Student: The target is an HTH cro/C1-type domain-containing protein from Bacteroidota.

Target sequence: MKSFGQQIKELREKEQWTQRRLANALDVDVAVLSRIENENRFPKKRVGDIIRVVSNLFDTPESYLKLTYLSDEIASILETEEDYQEILKVTEAKVHYGREKKSVQSKLNFENESD

Starting minibinder: SSLGPMSPGELMNFLLSMDFSDVKFLRRLIRYRRHKRAAGGGEEAAVEALDAEVAADRDEDEPVSEEDLAMIKMAADILDQ

Co-folded model of the target and the binder:
Amino acid sequence: MKSFGQQIKELREKEQWTQRRLANALDVDVAVLSRIENENRFPKKRVGDIIRVVSNLFDTPESYLKLTYLSDEIASILETEEDYQEILKVTEAKVHYGREKKSVQSKLNFENESD
Amino acid sequence: SSLGPMSPGELMNFLLSMDFSDVKFLRRLIRYRRHKRAAGGGEEAAVEALDAEVAADRDEDEPVSEEDLAMIKMAADILDQ
Repeated sequence: MKSFGQQIKELREKEQWTQRRLANALDVDVAVLSRIENENRFPKKRVGDIIRVVSNLFDTPESYLKLTYLSDEIASILETEEDYQEILKVTEAKVHYGREKKSVQSKLNFENESD
Repeated sequence: SSLGPMSPGELMNFLLSMDFSDVKFLRRLIRYRRHKRAAGGGEEAAVEALDAEVAADRDEDEPVSEEDLAMIKMAADILDQ
């Protein structure tokens, strides 16, 4: 399965862009882009922005790129954890709880604003 | 295992539902568990080590909040039963 960095490289190469051109569009040094593509190493504070720009430049859905990045990152985090499926279930429960909290708050805000 | 495995469809839906803060939680949980194992189960040492590791990580943008730490400890306790 291709890494997220390798997918960015292939999108760029399909459009015949140089690394310098993409690095400029992402506002990173060429060395940083080379590490992204060849080592799958990202400035994690910039990943959301990088996904958005790549999606726009190469007409690729943001959700697809996000899924690829998250799959790679989660696999790396869990690489040596034998109970990784239980870890994912606990994490899912936390995500689900956060969504229920936001949903309740949105309903309260709507009721306060509607008249 | 007490939690059971995810089906492929459940995993896909979960990954599609995540945001970057969820990955931050997961990373911190795993770091905490590793420190706790290294400390022989000692929570205070694990918290100190987690805080130090987060502070040293250039990719982390904020310290571990008390709320996040409580969730991390709870998740670790469930997993380590």

Tutor: Every structure and binding outcome here is a computed prediction, not a measurement.

Student: In the first round, binder R37, salt-bridged to target E81, becomes histidine. How does R37H change affinity?

Tutor: It is predicted to stay about the same, so the parent sequence, our best so far, stands. The bridge disappears, but binder R33 and R34 also pair with E81, probably making it dispensable.

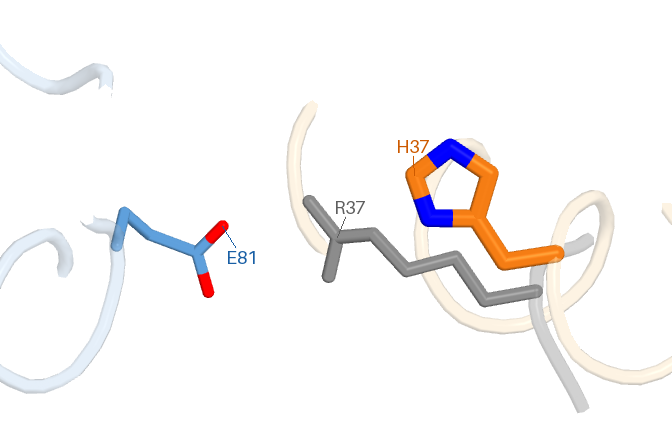
R37H beside target E81, with the old side chain gray, the new one orange and target residues blue. Here and below, any dashes link polar atoms that lie close in one sampled model; some don't hold up in repeat predictions, and the text doesn't count them.

Student: Binder F14 touches target T91, E92 and V95, and binder D22 also meets V95. Does F14H/D22L improve on the parent sequence?

Tutor: No, predicted binding declines sharply. The binder cannot be placed reliably, so contacts offer no explanation, and neither replacement can be blamed alone.

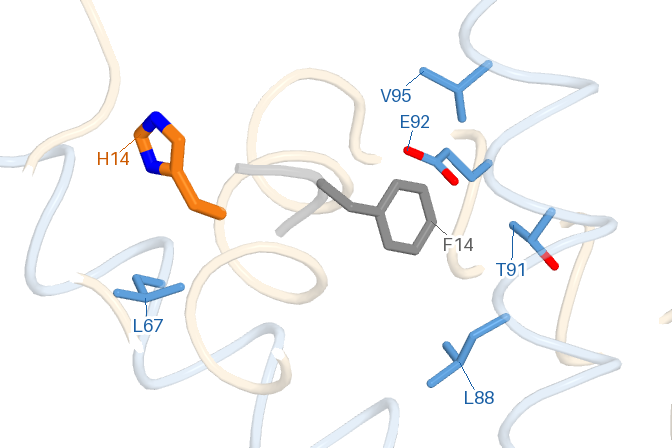
F14H overlaid on the parent pose, near target L67, L88, T91, E92 and V95.

Student: Tell me what D22A alone does at that contact with target V95.

Tutor: It greatly lowers predicted affinity. Alanine only grazes target T91 and V95, suggesting that aspartate's shape or charge matters here.

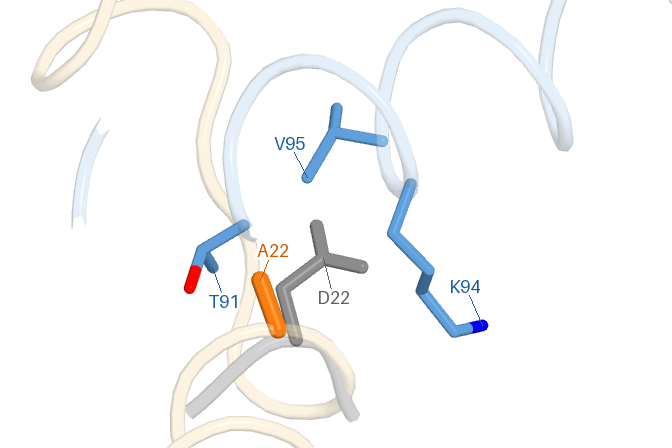
D22A with target T91, K94 and V95.

Student: Binder R27 bridges to target E73 and touches K44 and I77, while binder L79 rests against target E86, I87 and V90. Is R27V/L79A less sticky?

Tutor: Yes, far less in the prediction, with no dependable bound arrangement. Shortening both side chains may strip support from two patches at once.

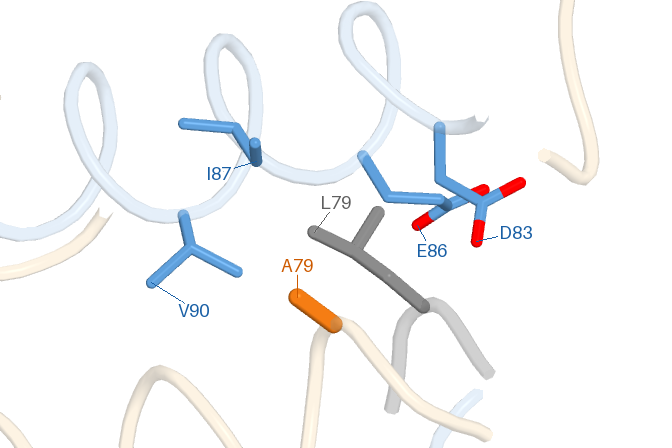
L79A with target D83, E86, I87 and V90.

Student: Good or bad for binding: R27Y, replacing just that partner of target E73?

Tutor: Bad, as modelled. Tyrosine still meets target I77 but loses the salt bridge, which probably outweighs the polar contacts gained elsewhere.

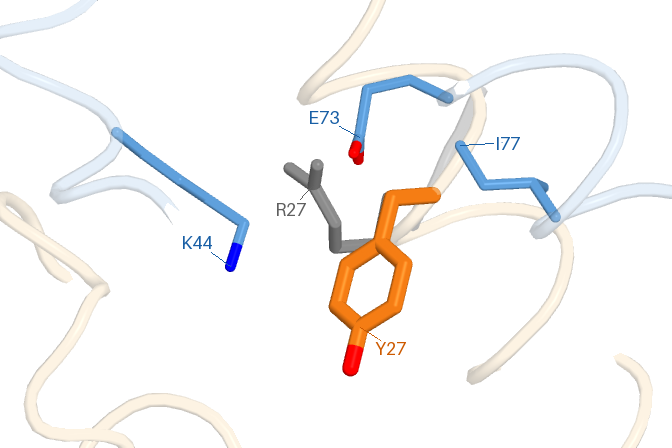
R27Y with target K44, E73 and I77.

Student: Binder G4, in a loop, only brushes target K89. Is binding worse after G4S?

Tutor: No, it is expected to be about the same. Serine also just skims K89, apparently adding little, and glycine stays.

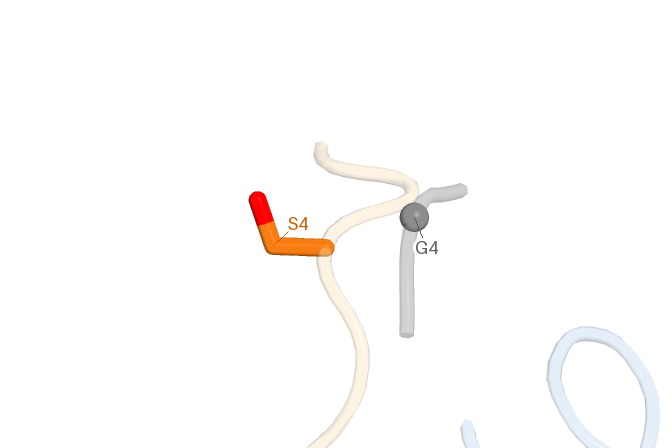
G4S, with no target residue close enough to draw.

Student: I30, on the binder's second helix, contacts target I77, L78, E81 and I87. How does I30V change affinity?

Tutor: It raises predicted affinity, and V30 enters the parent sequence. Valine keeps those partners except L78. A smaller branched side chain may fit more comfortably, though the contacts alone don't explain the gain.

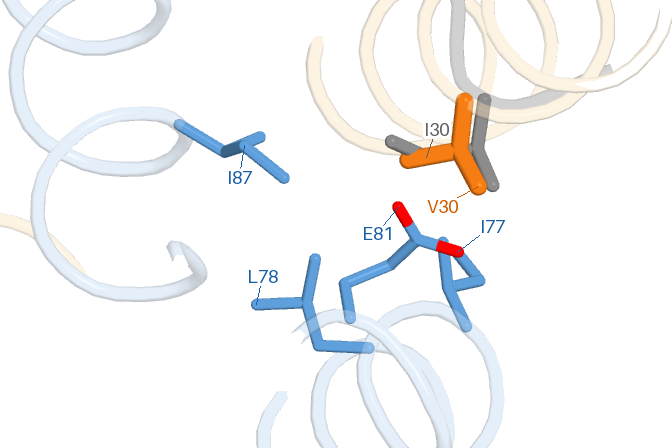
I30V with target I77, L78, E81 and I87.

Student: Binder L3 now lies against target E86 and K89. Does L3A improve binding?

Tutor: No, computed binding is on a par, so leucine remains. Alanine makes no lasting contact, suggesting that this loop position contributes little.

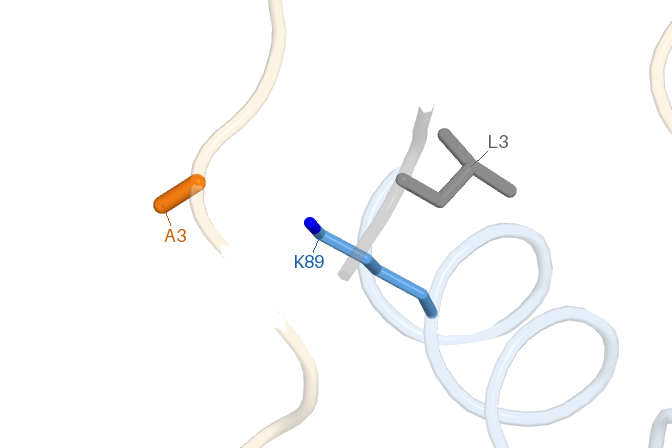
L3A near target K89, with the old binder overlaid on the new pose.

Student: Tell me what P5Y does to affinity, given that this binder proline touches target Q85.

Tutor: It leaves predicted affinity about level and is not kept. Tyrosine retains Q85 and hydrogen-bonds to target E86, but such a bond may merely replace one with water.

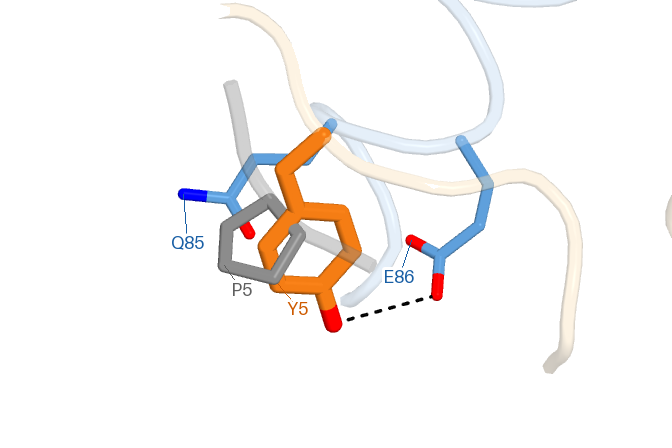
P5Y with target Q85 and E86.

Student: Back at binder L3, against target E86 and K89, does L3Y make the binder less sticky?

Tutor: No, it is modelled as about equally sticky, and the parent sequence holds. Tyrosine hardly reaches K89, again suggesting that leucine's contacts are optional.

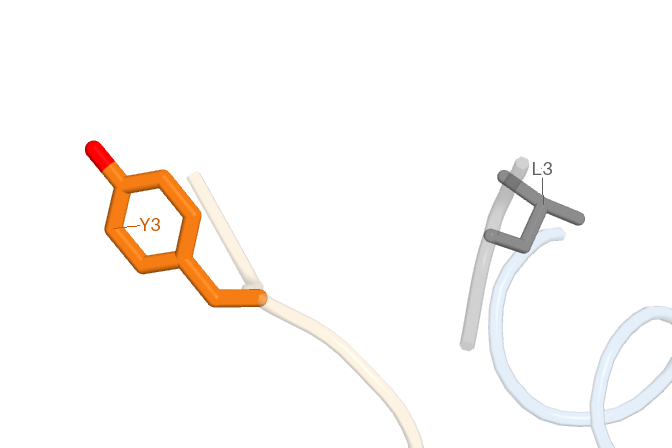
L3Y, with the old binder overlaid on the new pose and no target residue within drawing range.

Student: This round changes binder K36, which has no persistent target contact. Is K36R good or bad?

Tutor: Neither, by prediction, so lysine stays. Arginine keeps the charge and likewise finds no steady partner, which probably explains the tie.

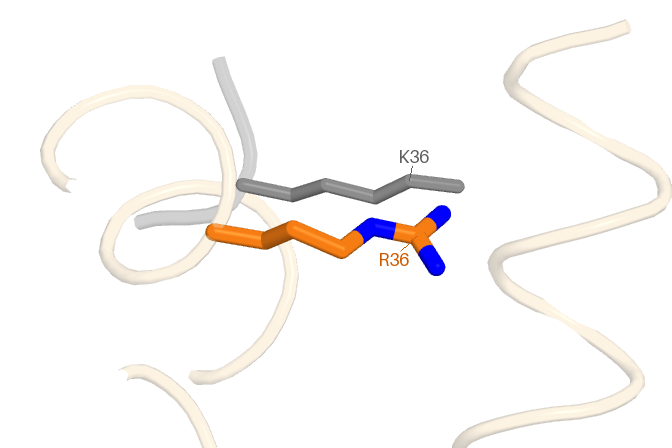
K36R, with no target residue near enough to show.

Student: Binder D22, touching target V95, now becomes a large aromatic. Is binding worse after D22Y?

Tutor: Yes, it is predicted to be much worse. Tyrosine reaches target T91, E92 and V95, while binder M6 loses target E92. Since smaller and larger replacements both do badly, the missing negative charge is a plausible common cause, with target K94 nearby.

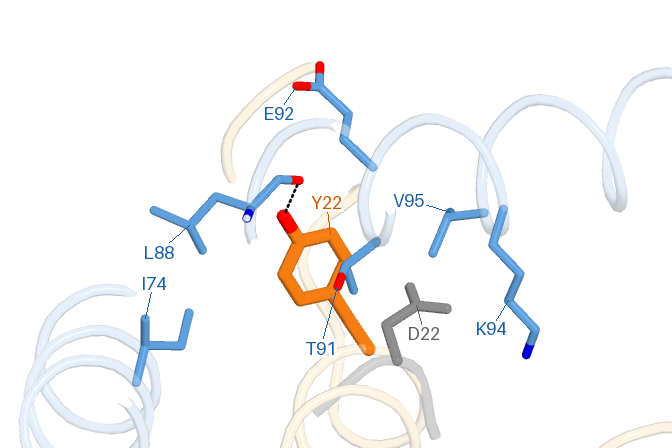
D22Y with target I74, L88, T91, E92, K94 and V95.

Student: F25, on the binder's second helix, leans on target T91 and K94. How does F25W change affinity?

Tutor: Predicted affinity rises, and W25 joins V30 in the parent sequence. Tryptophan has the same partners, but its broader ring may better cover the hydrocarbon stretch of target K94.

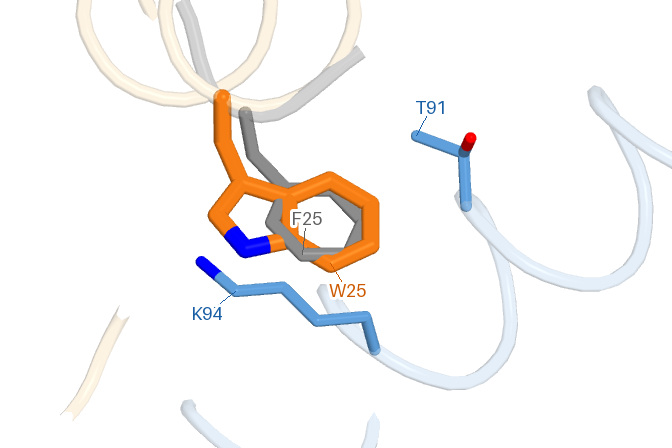
F25W with target T91 and K94.

Student: L79, on the binder's fourth helix, meets target E86, I87 and V90. Does L79Q improve binding?

Tutor: No, computed binding declines. Glutamine holds only E86, and its polar amide is probably a poor match for the hydrophobic I87 and V90.

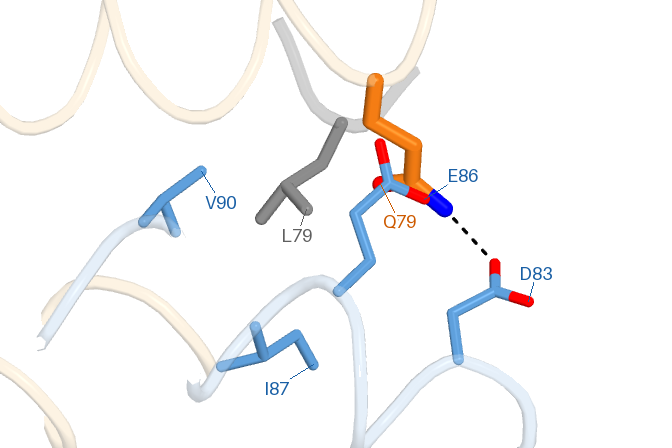
L79Q with target D83, E86, I87 and V90.

Student: Binder F14 covers target T91, E92 and V95, and binder V23 touches target L70. Is F14L/V23L less sticky?

Tutor: No, it is predicted to be stickier, and both replacements are carried forward. L14 keeps the same partners, while L23 spans target Y69, L70, E73 and I77. That longer reach may help, but other contacts shift too, and neither replacement is tested alone.

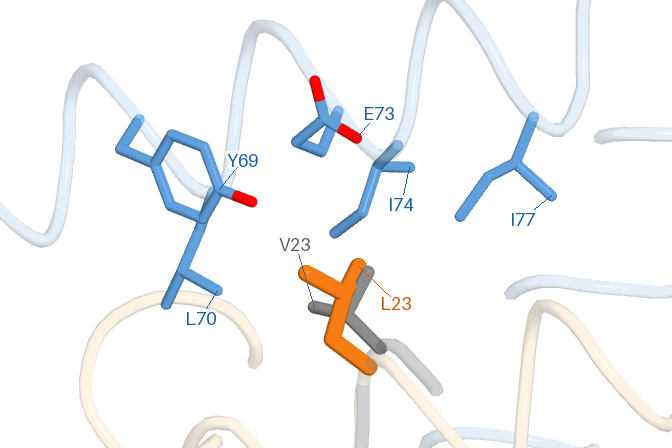
V23L with target Y69, L70, E73, I74 and I77.

Student: With binder L23 lying across that patch, is L23R good or bad?

Tutor: Bad for predicted binding. Arginine bridges to target E73 and touches L70 and I74, but gives up Y69 and I77. The salt bridge apparently cannot repay the cost of putting a charge on a largely hydrophobic surface.

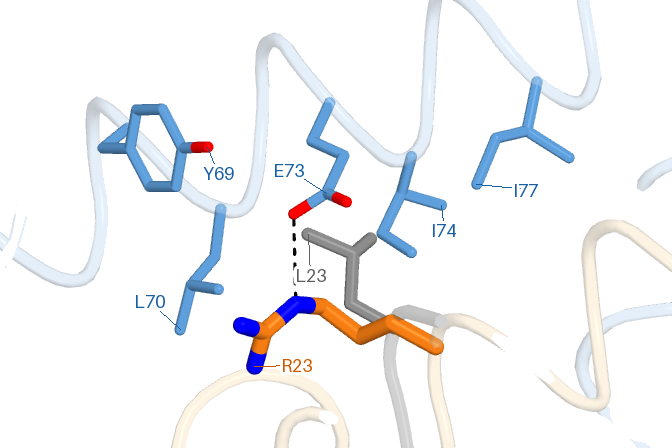
L23R with target Y69, L70, E73, I74 and I77.

Student: Binder S21 has no stable partner, and binder A75 touches target V90. Is S21K/A75S worse than the parent sequence?

Tutor: No, it is expected to bind about equally, and neither replacement is kept. K21 finds no regular partner and S75 still meets V90, probably because serine is nearly as small as alanine.

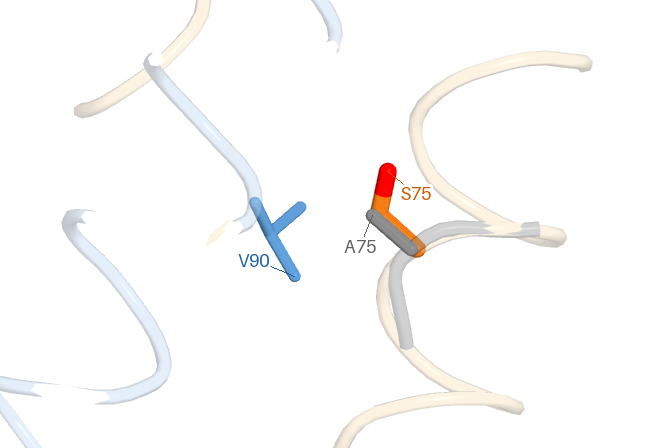
A75S with target V90.

Student: Which design ranks best overall?

Tutor: The one carrying F14L/V23L/F25W/I30V, predicted to bind far better than the start, with a confidently modelled interface.

Its sequence: SSLGPMSPGELMNLLLSMDFSDLKWLRRLVRYRRHKRAAGGGEEAAVEALDAEVAADRDEDEPVSEEDLAMIKMAADILDQ

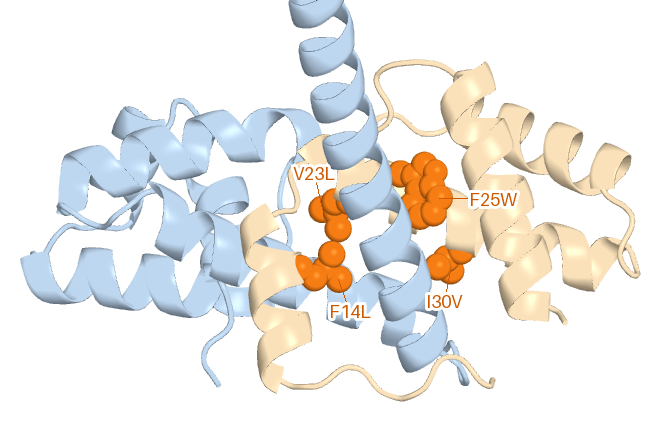
The whole final complex, with the target pale blue, the binder pale orange and side chains that differ from the start as orange spheres.

Student: What does this target want from a binder?

Tutor: The predictions favor well-sized hydrophobic side chains along the binder's second helix: valine at 30 against target I77, tryptophan at 25 against target K94, and leucine at 23 across target Y69, L70 and I77, paired with leucine at 14 on the first helix. Another leucine, at binder position 79, suits target I87 and V90.

They also favor keeping two charges: binder D22, which bridges to target K94 in the final model, and binder R27, which pairs with target E73. Binder R33 and R34 meet the acidic patch around target E81, though neither is varied. Binder positions 3, 4, 5, 21, 36, 37 and 75 tolerate the replacements tried without clear benefit.

Avoid removing the charges at 22 and 27, or putting polar side chains at 23 and 79. An added hydrogen bond or salt bridge does not by itself mean better predicted binding.